# Nanobody design against sulfur carrier protein ThiS

The target was the sulfur carrier protein ThiS from Gammaproteobacteria: MIIRVNGQPRDIPESCSAQHLITLLEMQNDKIAMEVNLEIVPRSTYSDFILKADDNVEIVRAIGGGKL

The starting nanobody, numbered sequentially rather than by an antibody scheme, was: QVQLQESGGGLVQAGGSLRLSCAASRSIDSFGSINWYRQPPGMQRELVATIDSNDDTYYADSVKGRFTISRDRARNTVYLQMNSLKPEDTGVYYCNALELIRGTRRAYNYWGQGTQVTVSS

The two are predicted to dock like this:
């Protein structure tokens, strides 16, 4: 299925979790913040949160080593 | 509720092949996706391959063309065929299944215990 990640289309599996996405992007070791359709997705929920087709995902890396 | 049992790991020479199996205690059609992860020594777990409910497959770049994920519904089993193995493929391989919670954006995560794969040079 197709979603947008920071404005770019990306093909991901059906039933892809937020954690799944982060590992596909090789960001699993990064300090990041994620919003899906302008709603914050807490990192503690990444493994349980399911993406849907046409979701807008915004991911921001923490500058200077992880503030939150 | 759901048990996943990995098997097929072992020691293999570089260039060799292994087939991992993940047997589920429940119908694999009840899951939205079934995934293989690996944890290399001293590193975090990384995604290797995915098969979704439409039988579409997805691979990490590091394994594309060498690994194949497949599903056998009659045996309730998912396989990872690993060819042209390299020492960097060494790690513990985990089966993971996502079960969608109807009417939500949430899923249950099920994990196996893992199976060791060691590739010698």
């Amino acid at each position: 299925m197709i979603i947008r990640v920071n404005g770019q289309p990306r093909d991901i599996p059906e039933s892809c979790s937020a954690q799944h996405l982060i590992t596909l992007l090789e960001m699993q070791n990064d300090k990041i913040a994620m919003e899906v359709n302008l709603e914050i997705v807490p990192r503690s929920t990444y493994s349980d949160f399911i993406l849907k087709a046409d979701d807008n995902v915004e991911i921001v890396r923490a500058i200077g080593g992880g503030k939150l | 509720q759901v048990q996943l049992q990995e098997s097929g790991g072992g020691l293999v020479q570089a260039g060799g092949s292994l087939r991992l199996s993940c047997a589920a205690s429940r119908s694999i059609d009840s899951f939205g996706s079934i995934n293989w992860y690996r944890q290399p020594p001293g590193m975090q777990r990384e995604l290797v391959a995915t098969i979704d409910s439409n039988d579409d497959t997805y691979y990490a770049d590091s394994v594309k063309g060498r690994f194949t994920i497949s599903r056998d519904r009659a045996r309730n089993t998912v396989y990872l065929q690993m060819n042209s193995l390299k020492p960097e493929d060494t790690g513990v391989y985990y089966c993971n299944a996502l079960e969608l919670i109807r009417g939500t954006r949430r899923a249950y995560n099920y994990w196996g215990q893992g199976t060791q794969v060691t590739v010698s040079s």

All structures and outcomes described here were computed predictions, and none was measured in an experiment.

## CDR1 and its neighbouring loops

The first variant carried S33T in CDR1, a substitution that was expected to help. The binder's Ser33 had only grazed target Glu14 and Ser15, whereas Thr33 rested against Cys16 in the same target loop. Threonine keeps the hydroxyl and adds a methyl group, which probably filled a little empty space. The gain came even though binder Tyr58 lost its contacts with target Asp11, and binder Asn109 its hydrogen bond to target Asp48. This variant became the parent, the design on which further substitutions were made until another variant bettered it.

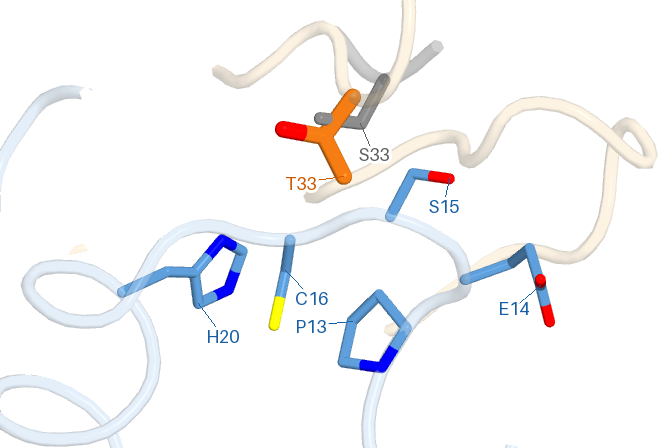
S33T, with the old side chain in gray, the new one in orange, and target Glu14, Ser15, Cys16 and His20 in blue. These views use one predicted model apiece and draw its polar contacts as dashes; the text follows the consensus of the predictions, so the two can differ.

Pairing G32Q in CDR1 with R105P in CDR3 was predicted to be severely damaging, and the nanobody could no longer be placed reliably on the target. Binder Gly32 had made little contact, but Arg105 had lain against target Phe49 and Lys52, formed a salt bridge with Asp55 and hydrogen-bonded to the backbone of Ile50. Proline has neither a charge nor a backbone NH, so it could plausibly have disrupted this network, although binder Gln32 may also have contributed.

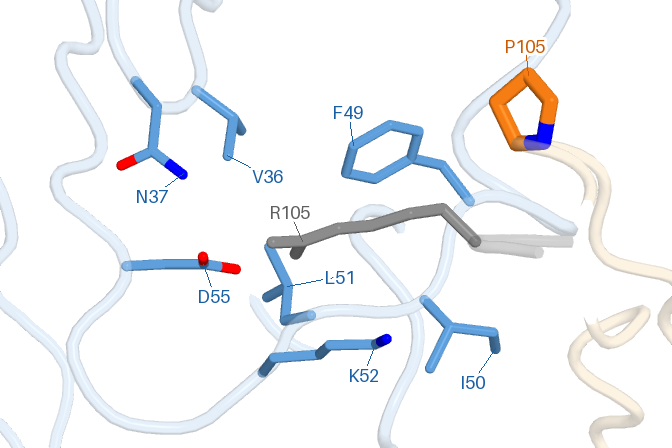
R105P, laid onto the parent's pose, with target Phe49, Ile50, Lys52 and Asp55.

G32S on its own was expected to hurt. Like the glycine, binder Ser32 only brushed target Glu14 and Ser15. Elsewhere, binder Asn35 gained a hydrogen bond to target His20, but binder Thr33, Thr50 and Leu100 lost their packing against target Cys16, His20 and Ser15, respectively. Glycine may have allowed a loop shape that seated these residues better, and it was retained.

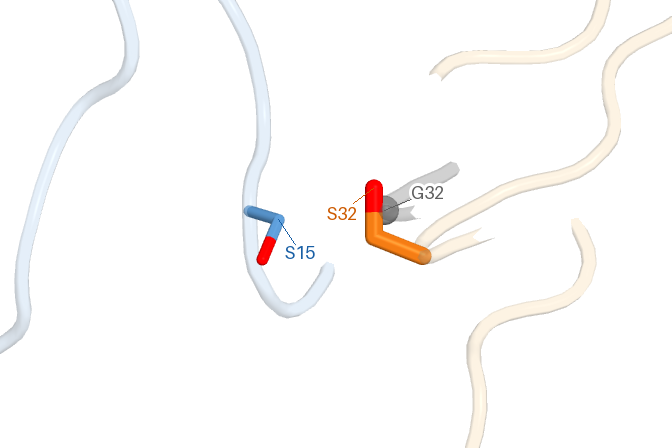
G32S beside target Ser15.

Lengthening a CDR3 side chain by one methylene, through N109Q, was predicted to be highly damaging. In the parent, Asn109 had hydrogen-bonded to the backbone of target Ser47. The variant gave no dependable model of the complex, so its contacts could not be read. The longer amide may have been unable to keep that bond as this parent sat on the target.

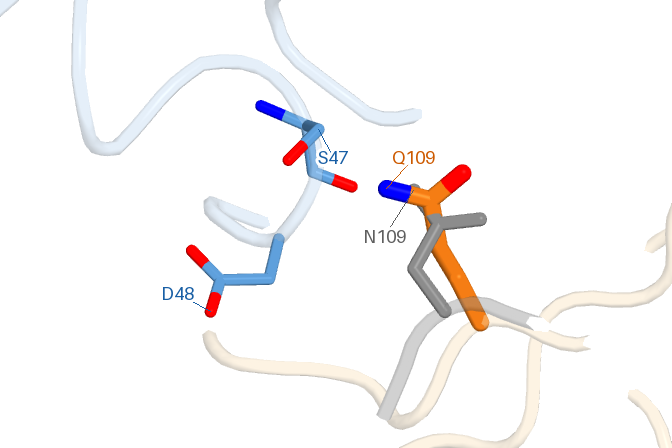
N109Q with target Ser47 and Asp48.

In CDR2, D52N was expected to hurt. Binder Asp52 had packed against target Pro13 and Glu14 and hydrogen-bonded to the Glu14 backbone, while Asn52 scarcely reached either residue. Binder Asn54 picked up a hydrogen bond to Glu14, but binder Thr33 moved from target Cys16 to Ser15, and binder Asp61 came near the likewise negative target Glu26. In this setting, the lost contacts and the possible repulsion apparently outweighed the new bond.

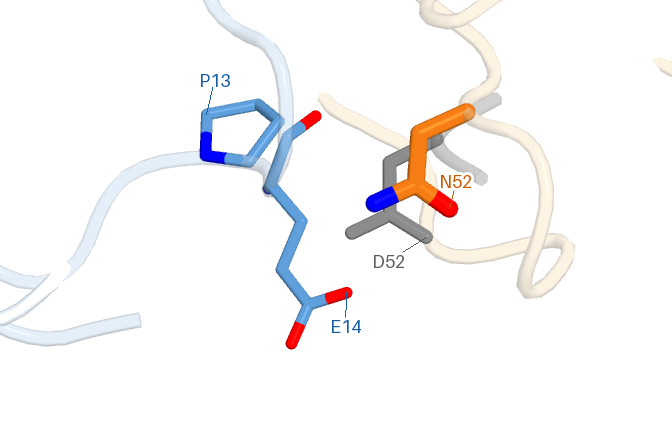
D52N with target Pro13 and Glu14.

A variant with two new glycines, T33G and N54G, was predicted to be very damaging. It removed the binder side chains that had touched target Cys16 and Glu14, respectively, and no convincing binding mode remained. Glycine also makes loops more flexible, so both lost packing and lost rigidity were plausible causes. The effects of the two substitutions could not be separated.

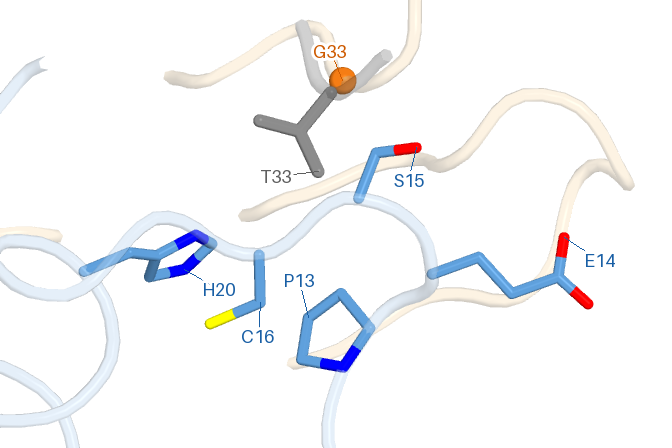
T33G with target Pro13, Glu14, Ser15, Cys16 and His20.

## CDR3 and the contacts around target Pro13

Y58Q in CDR2 together with R106Y in CDR3 was expected to hurt badly. The ring of binder Tyr58 had rested on target Pro13, and binder Arg106 had formed a salt bridge with target Asp48. Glutamine offers less nonpolar surface, and tyrosine cannot supply the positive charge. Either loss might explain why the modelled complex became uncertain.

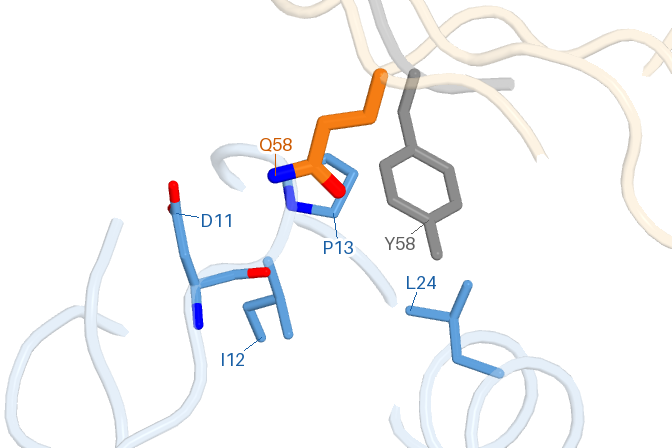
Y58Q with target Asp11, Ile12, Pro13 and Leu24.

The substitution A107V was predicted to be strongly damaging, leaving no trustworthy pose. Binder Ala107 had packed against target Ile50 while its main chain hydrogen-bonded to that of target Asp48. Backbone pairing holds two chains close together, and there was probably room for a methyl group but not for a branched valine.

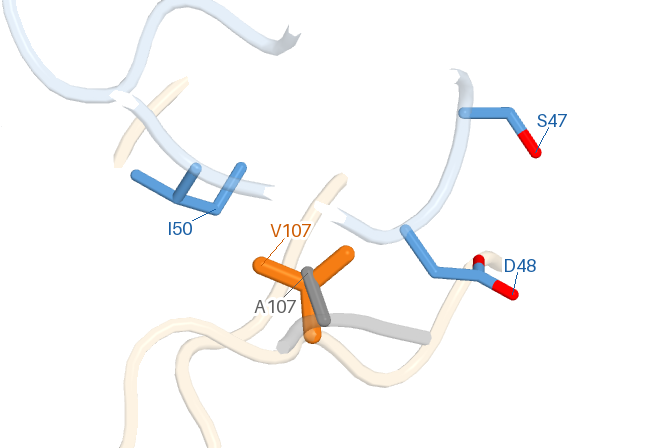
A107V with target Ser47, Asp48 and Ile50.

Next came T33N with R105Y, a combination expected to hurt greatly. Asparagine put a more polar group in place of the binder threonine that had touched target Cys16. Tyrosine removed a positive charge from the vicinity of target Lys52, but also gave up the salt bridge to target Asp55. With no reliable structure and two simultaneous changes, neither could be singled out.

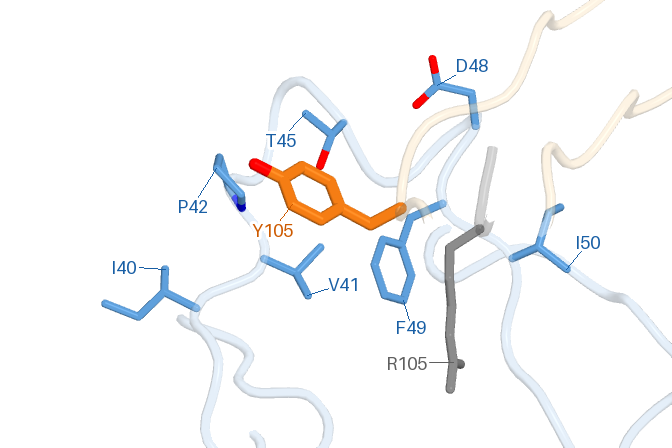
R105Y, superimposed on the parent's pose, with target Thr45, Asp48, Phe49 and Ile50.

R106T, made alone, was predicted to be severely damaging. Threonine is short and neutral, so it could not reproduce the salt bridge from binder Arg106 to target Asp48, and the nanobody's position became unclear. This result suggested that the charge pair was an important anchor, although threonine's branching could also have disturbed the loop.

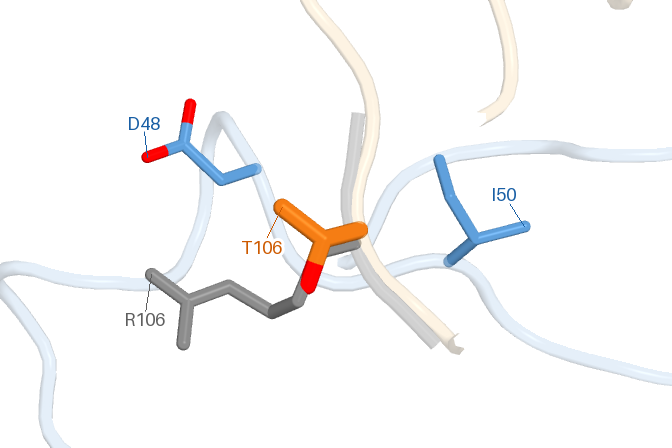
R106T with target Asp48 and Ile50.

Exchanging one aromatic residue for another, through Y58W, was expected to hurt severely. Binder Tyr58 had lain against target Pro13, but with tryptophan the complex could not be modelled with confidence. An aromatic ring was evidently not enough, and the larger indole may have been too bulky for the space beside the proline.

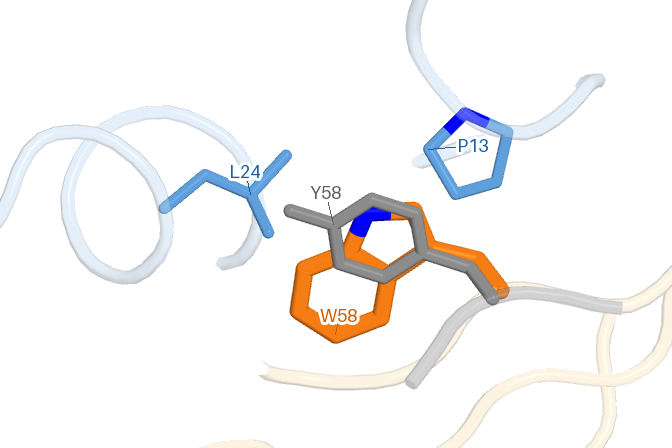
Y58W with target Pro13 and Leu24.

Moving the arginine one place along CDR3, through R106G and A107R, was expected to hurt a great deal. No credible complex emerged to show whether the new arginine could reach target Asp48. The pair removed the existing salt bridge and put a long side chain where alanine had fitted against target Ile50. The result agreed with the single substitutions at both binder positions.

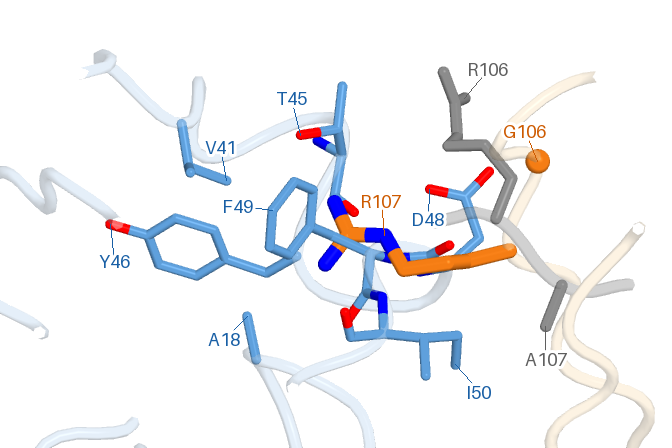
R106G and A107R, laid onto the parent's pose, with target Thr45, Asp48, Phe49 and Ile50.

## The target helix at His20 and the loop before it

Back in CDR1, T33L was predicted to be highly damaging. Binder Thr33 had sat against target Cys16, whereas the leucine variant had no well-defined position on the target. Leucine is larger and lacks the hydroxyl shared by serine and threonine, so either crowding or lost polarity could have been responsible. The benefit of one added methyl group did not extend to this bulkier side chain.

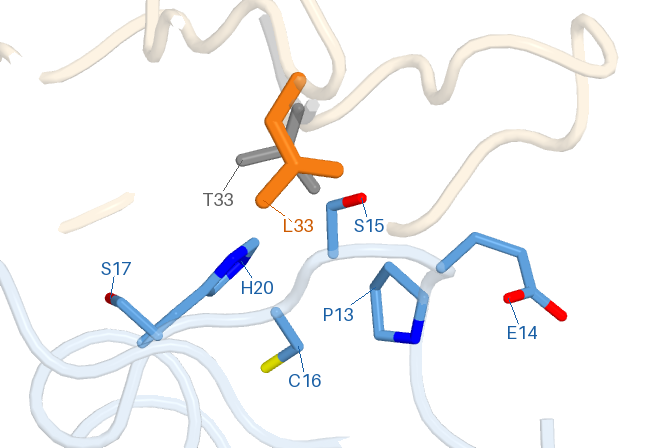
T33L with target Glu14, Ser15, Cys16, Ser17 and His20.

Combining Y58I in CDR2 with N109Q in CDR3 was predicted to be advantageous. Whereas binder Tyr58 had packed only against target Pro13, Ile58 also reached His20, Thr23 and Leu24 in the target helix, a patch that seemed to suit a compact aliphatic side chain. Binder Gln109 replaced the asparagine's bond to the backbone of target Ser47 with a different hydrogen bond to that serine, and lay against both Ser47 and Asp48. Other contacts shifted too. Binder Thr33 left target Cys16 and met His20, binder Asn35 hydrogen-bonded to that histidine, and binder Leu47 reached target Gln19, while binder Thr50 and Asp52 lost their packing against target Pro13.

N109Q alone had been expected to hurt greatly, so Ile58 apparently changed the setting in which the glutamine acted, perhaps by reseating the nanobody against the helix. Y58I was never tested alone, which left open whether Gln109 added anything or was merely accommodated. Both substitutions were carried into the new parent.

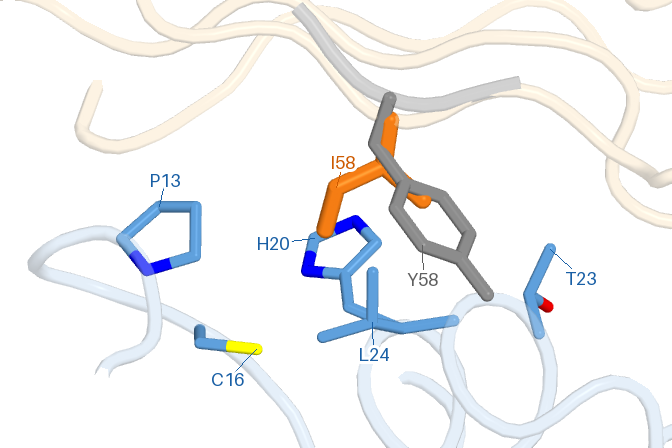
Y58I, with the old binder laid onto the new pose, beside target Pro13, Cys16, His20, Thr23 and Leu24.

On this parent, T33D with R105Y was expected to hurt badly, and the predicted complex was unreliable. Aspartate placed a charge where binder Thr33 had rested against target Ser15 and His20, not far from the acidic Glu14. Tyrosine again removed the salt bridge from binder Arg105 to target Asp55. Every variant lacking this arginine had fared poorly, but each also carried a CDR1 substitution, so its importance remained an inference.

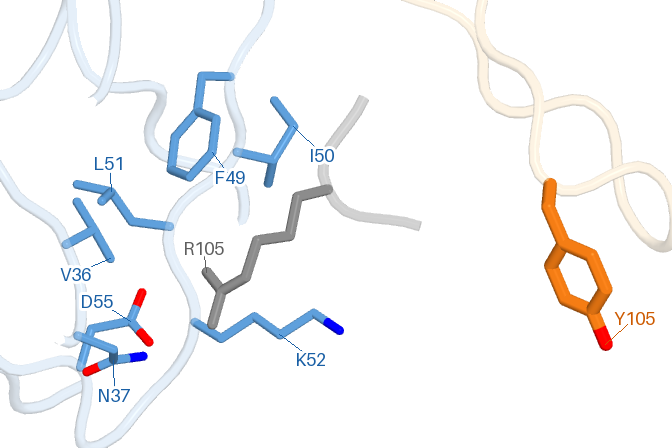
R105Y, laid onto the parent's pose, with target Phe49, Ile50, Lys52 and Asp55.

The pair I58S and L98T was predicted to be very damaging, and yielded no dependable binding mode. Serine was probably too small and polar to span target Pro13, His20, Thr23 and Leu24 as binder Ile58 had. Binder Leu98 had made only glancing contact with target Ser17, His20, Ser47 and Ile50, but it might have supported the shape of CDR3. The loss therefore could not be assigned to either position.

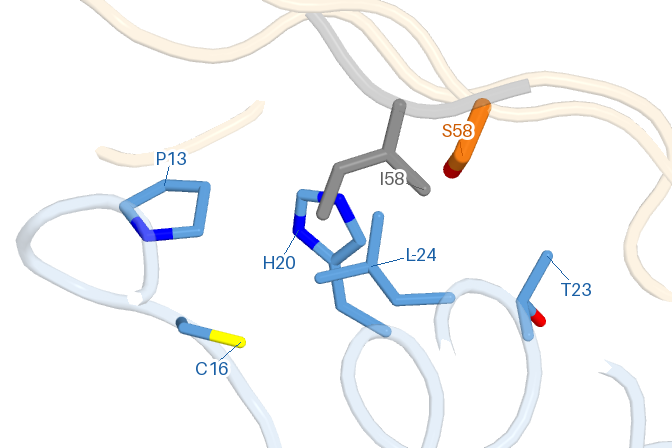
I58S with target Pro13, Cys16, His20, Thr23 and Leu24.

D52N, now made on the parent carrying Ile58 and Gln109, was expected to help. Here binder Asp52 had only skimmed target Pro13 and Glu14, whereas Asn52 hydrogen-bonded to the Glu14 backbone. A neutral amide can both donate and accept hydrogen bonds, and may have sat more easily beside an acidic residue. Earlier, the same substitution had cost a bond to this backbone, and this time it supplied one, which probably explained the opposite outcomes. Asn52 was kept.

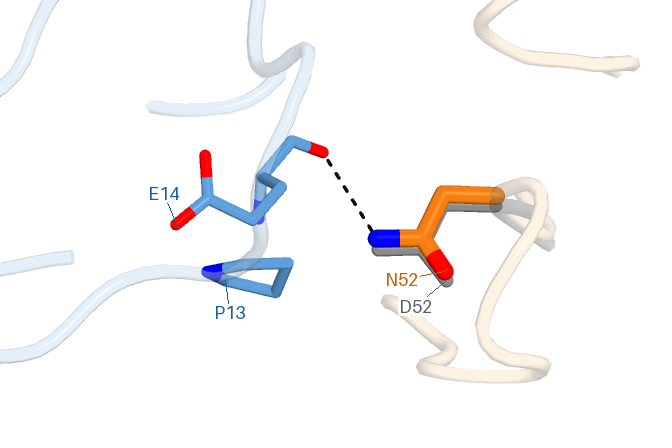
D52N with target Pro13 and Glu14.

## The interface as a whole

The best design combined S33T, D52N, Y58I and N109Q, which together were predicted to be highly advantageous relative to the starting nanobody. Its sequence was: QVQLQESGGGLVQAGGSLRLSCAASRSIDSFGTINWYRQPPGMQRELVATINSNDDTIYADSVKGRFTISRDRARNTVYLQMNSLKPEDTGVYYCNALELIRGTRRAYQYWGQGTQVTVSS

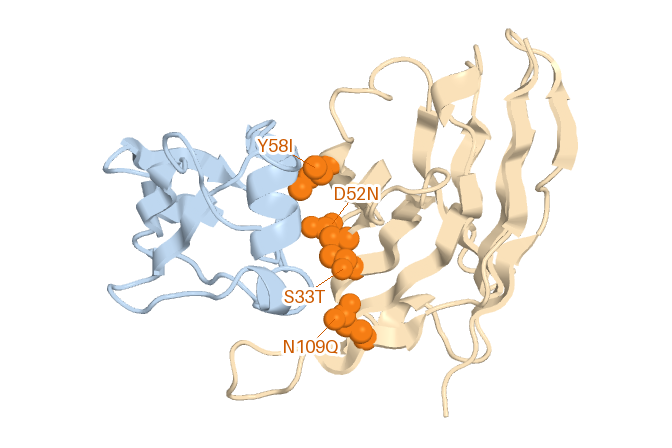
The whole final complex, with the target in pale blue, the binder in pale orange, and the side chains changed by S33T, D52N, Y58I and N109Q as orange spheres.

The predictions favored a binder that held two regions of ThiS together. The first was the target helix around His20 and the loop before it. There they favored a compact aliphatic residue at binder position 58, bridging target Pro13 and the helix, and a threonine at position 33. Binder Asn35 and Thr50 hydrogen-bonded to target His20, while the framework contributed Leu47 against the helix and a salt bridge from Lys64 to target Glu26, although these four positions were never varied. An amide at binder position 52 was preferred only once Ile58 and Gln109 were present.

The second region, from target Ser47 to Asp55, was met by CDR3. The favored designs kept arginines at binder positions 105 and 106, paired with target Asp55 and Asp48, respectively, and a small alanine at 107, where the backbones met beside target Ile50. Position 109 held an amide bonded to target Ser47, with glutamine accepted only alongside Ile58.

The predictions argued against replacing binder Gly32 or Arg106, enlarging Ala107, and placing leucine at 33 or tryptophan at 58. On the weaker evidence of paired substitutions, they also argued against losing Arg105, putting serine or glutamine at 58, or putting glycine, asparagine or aspartate at 33. At positions 52 and 109, the side chain they favored depended on the rest of the interface.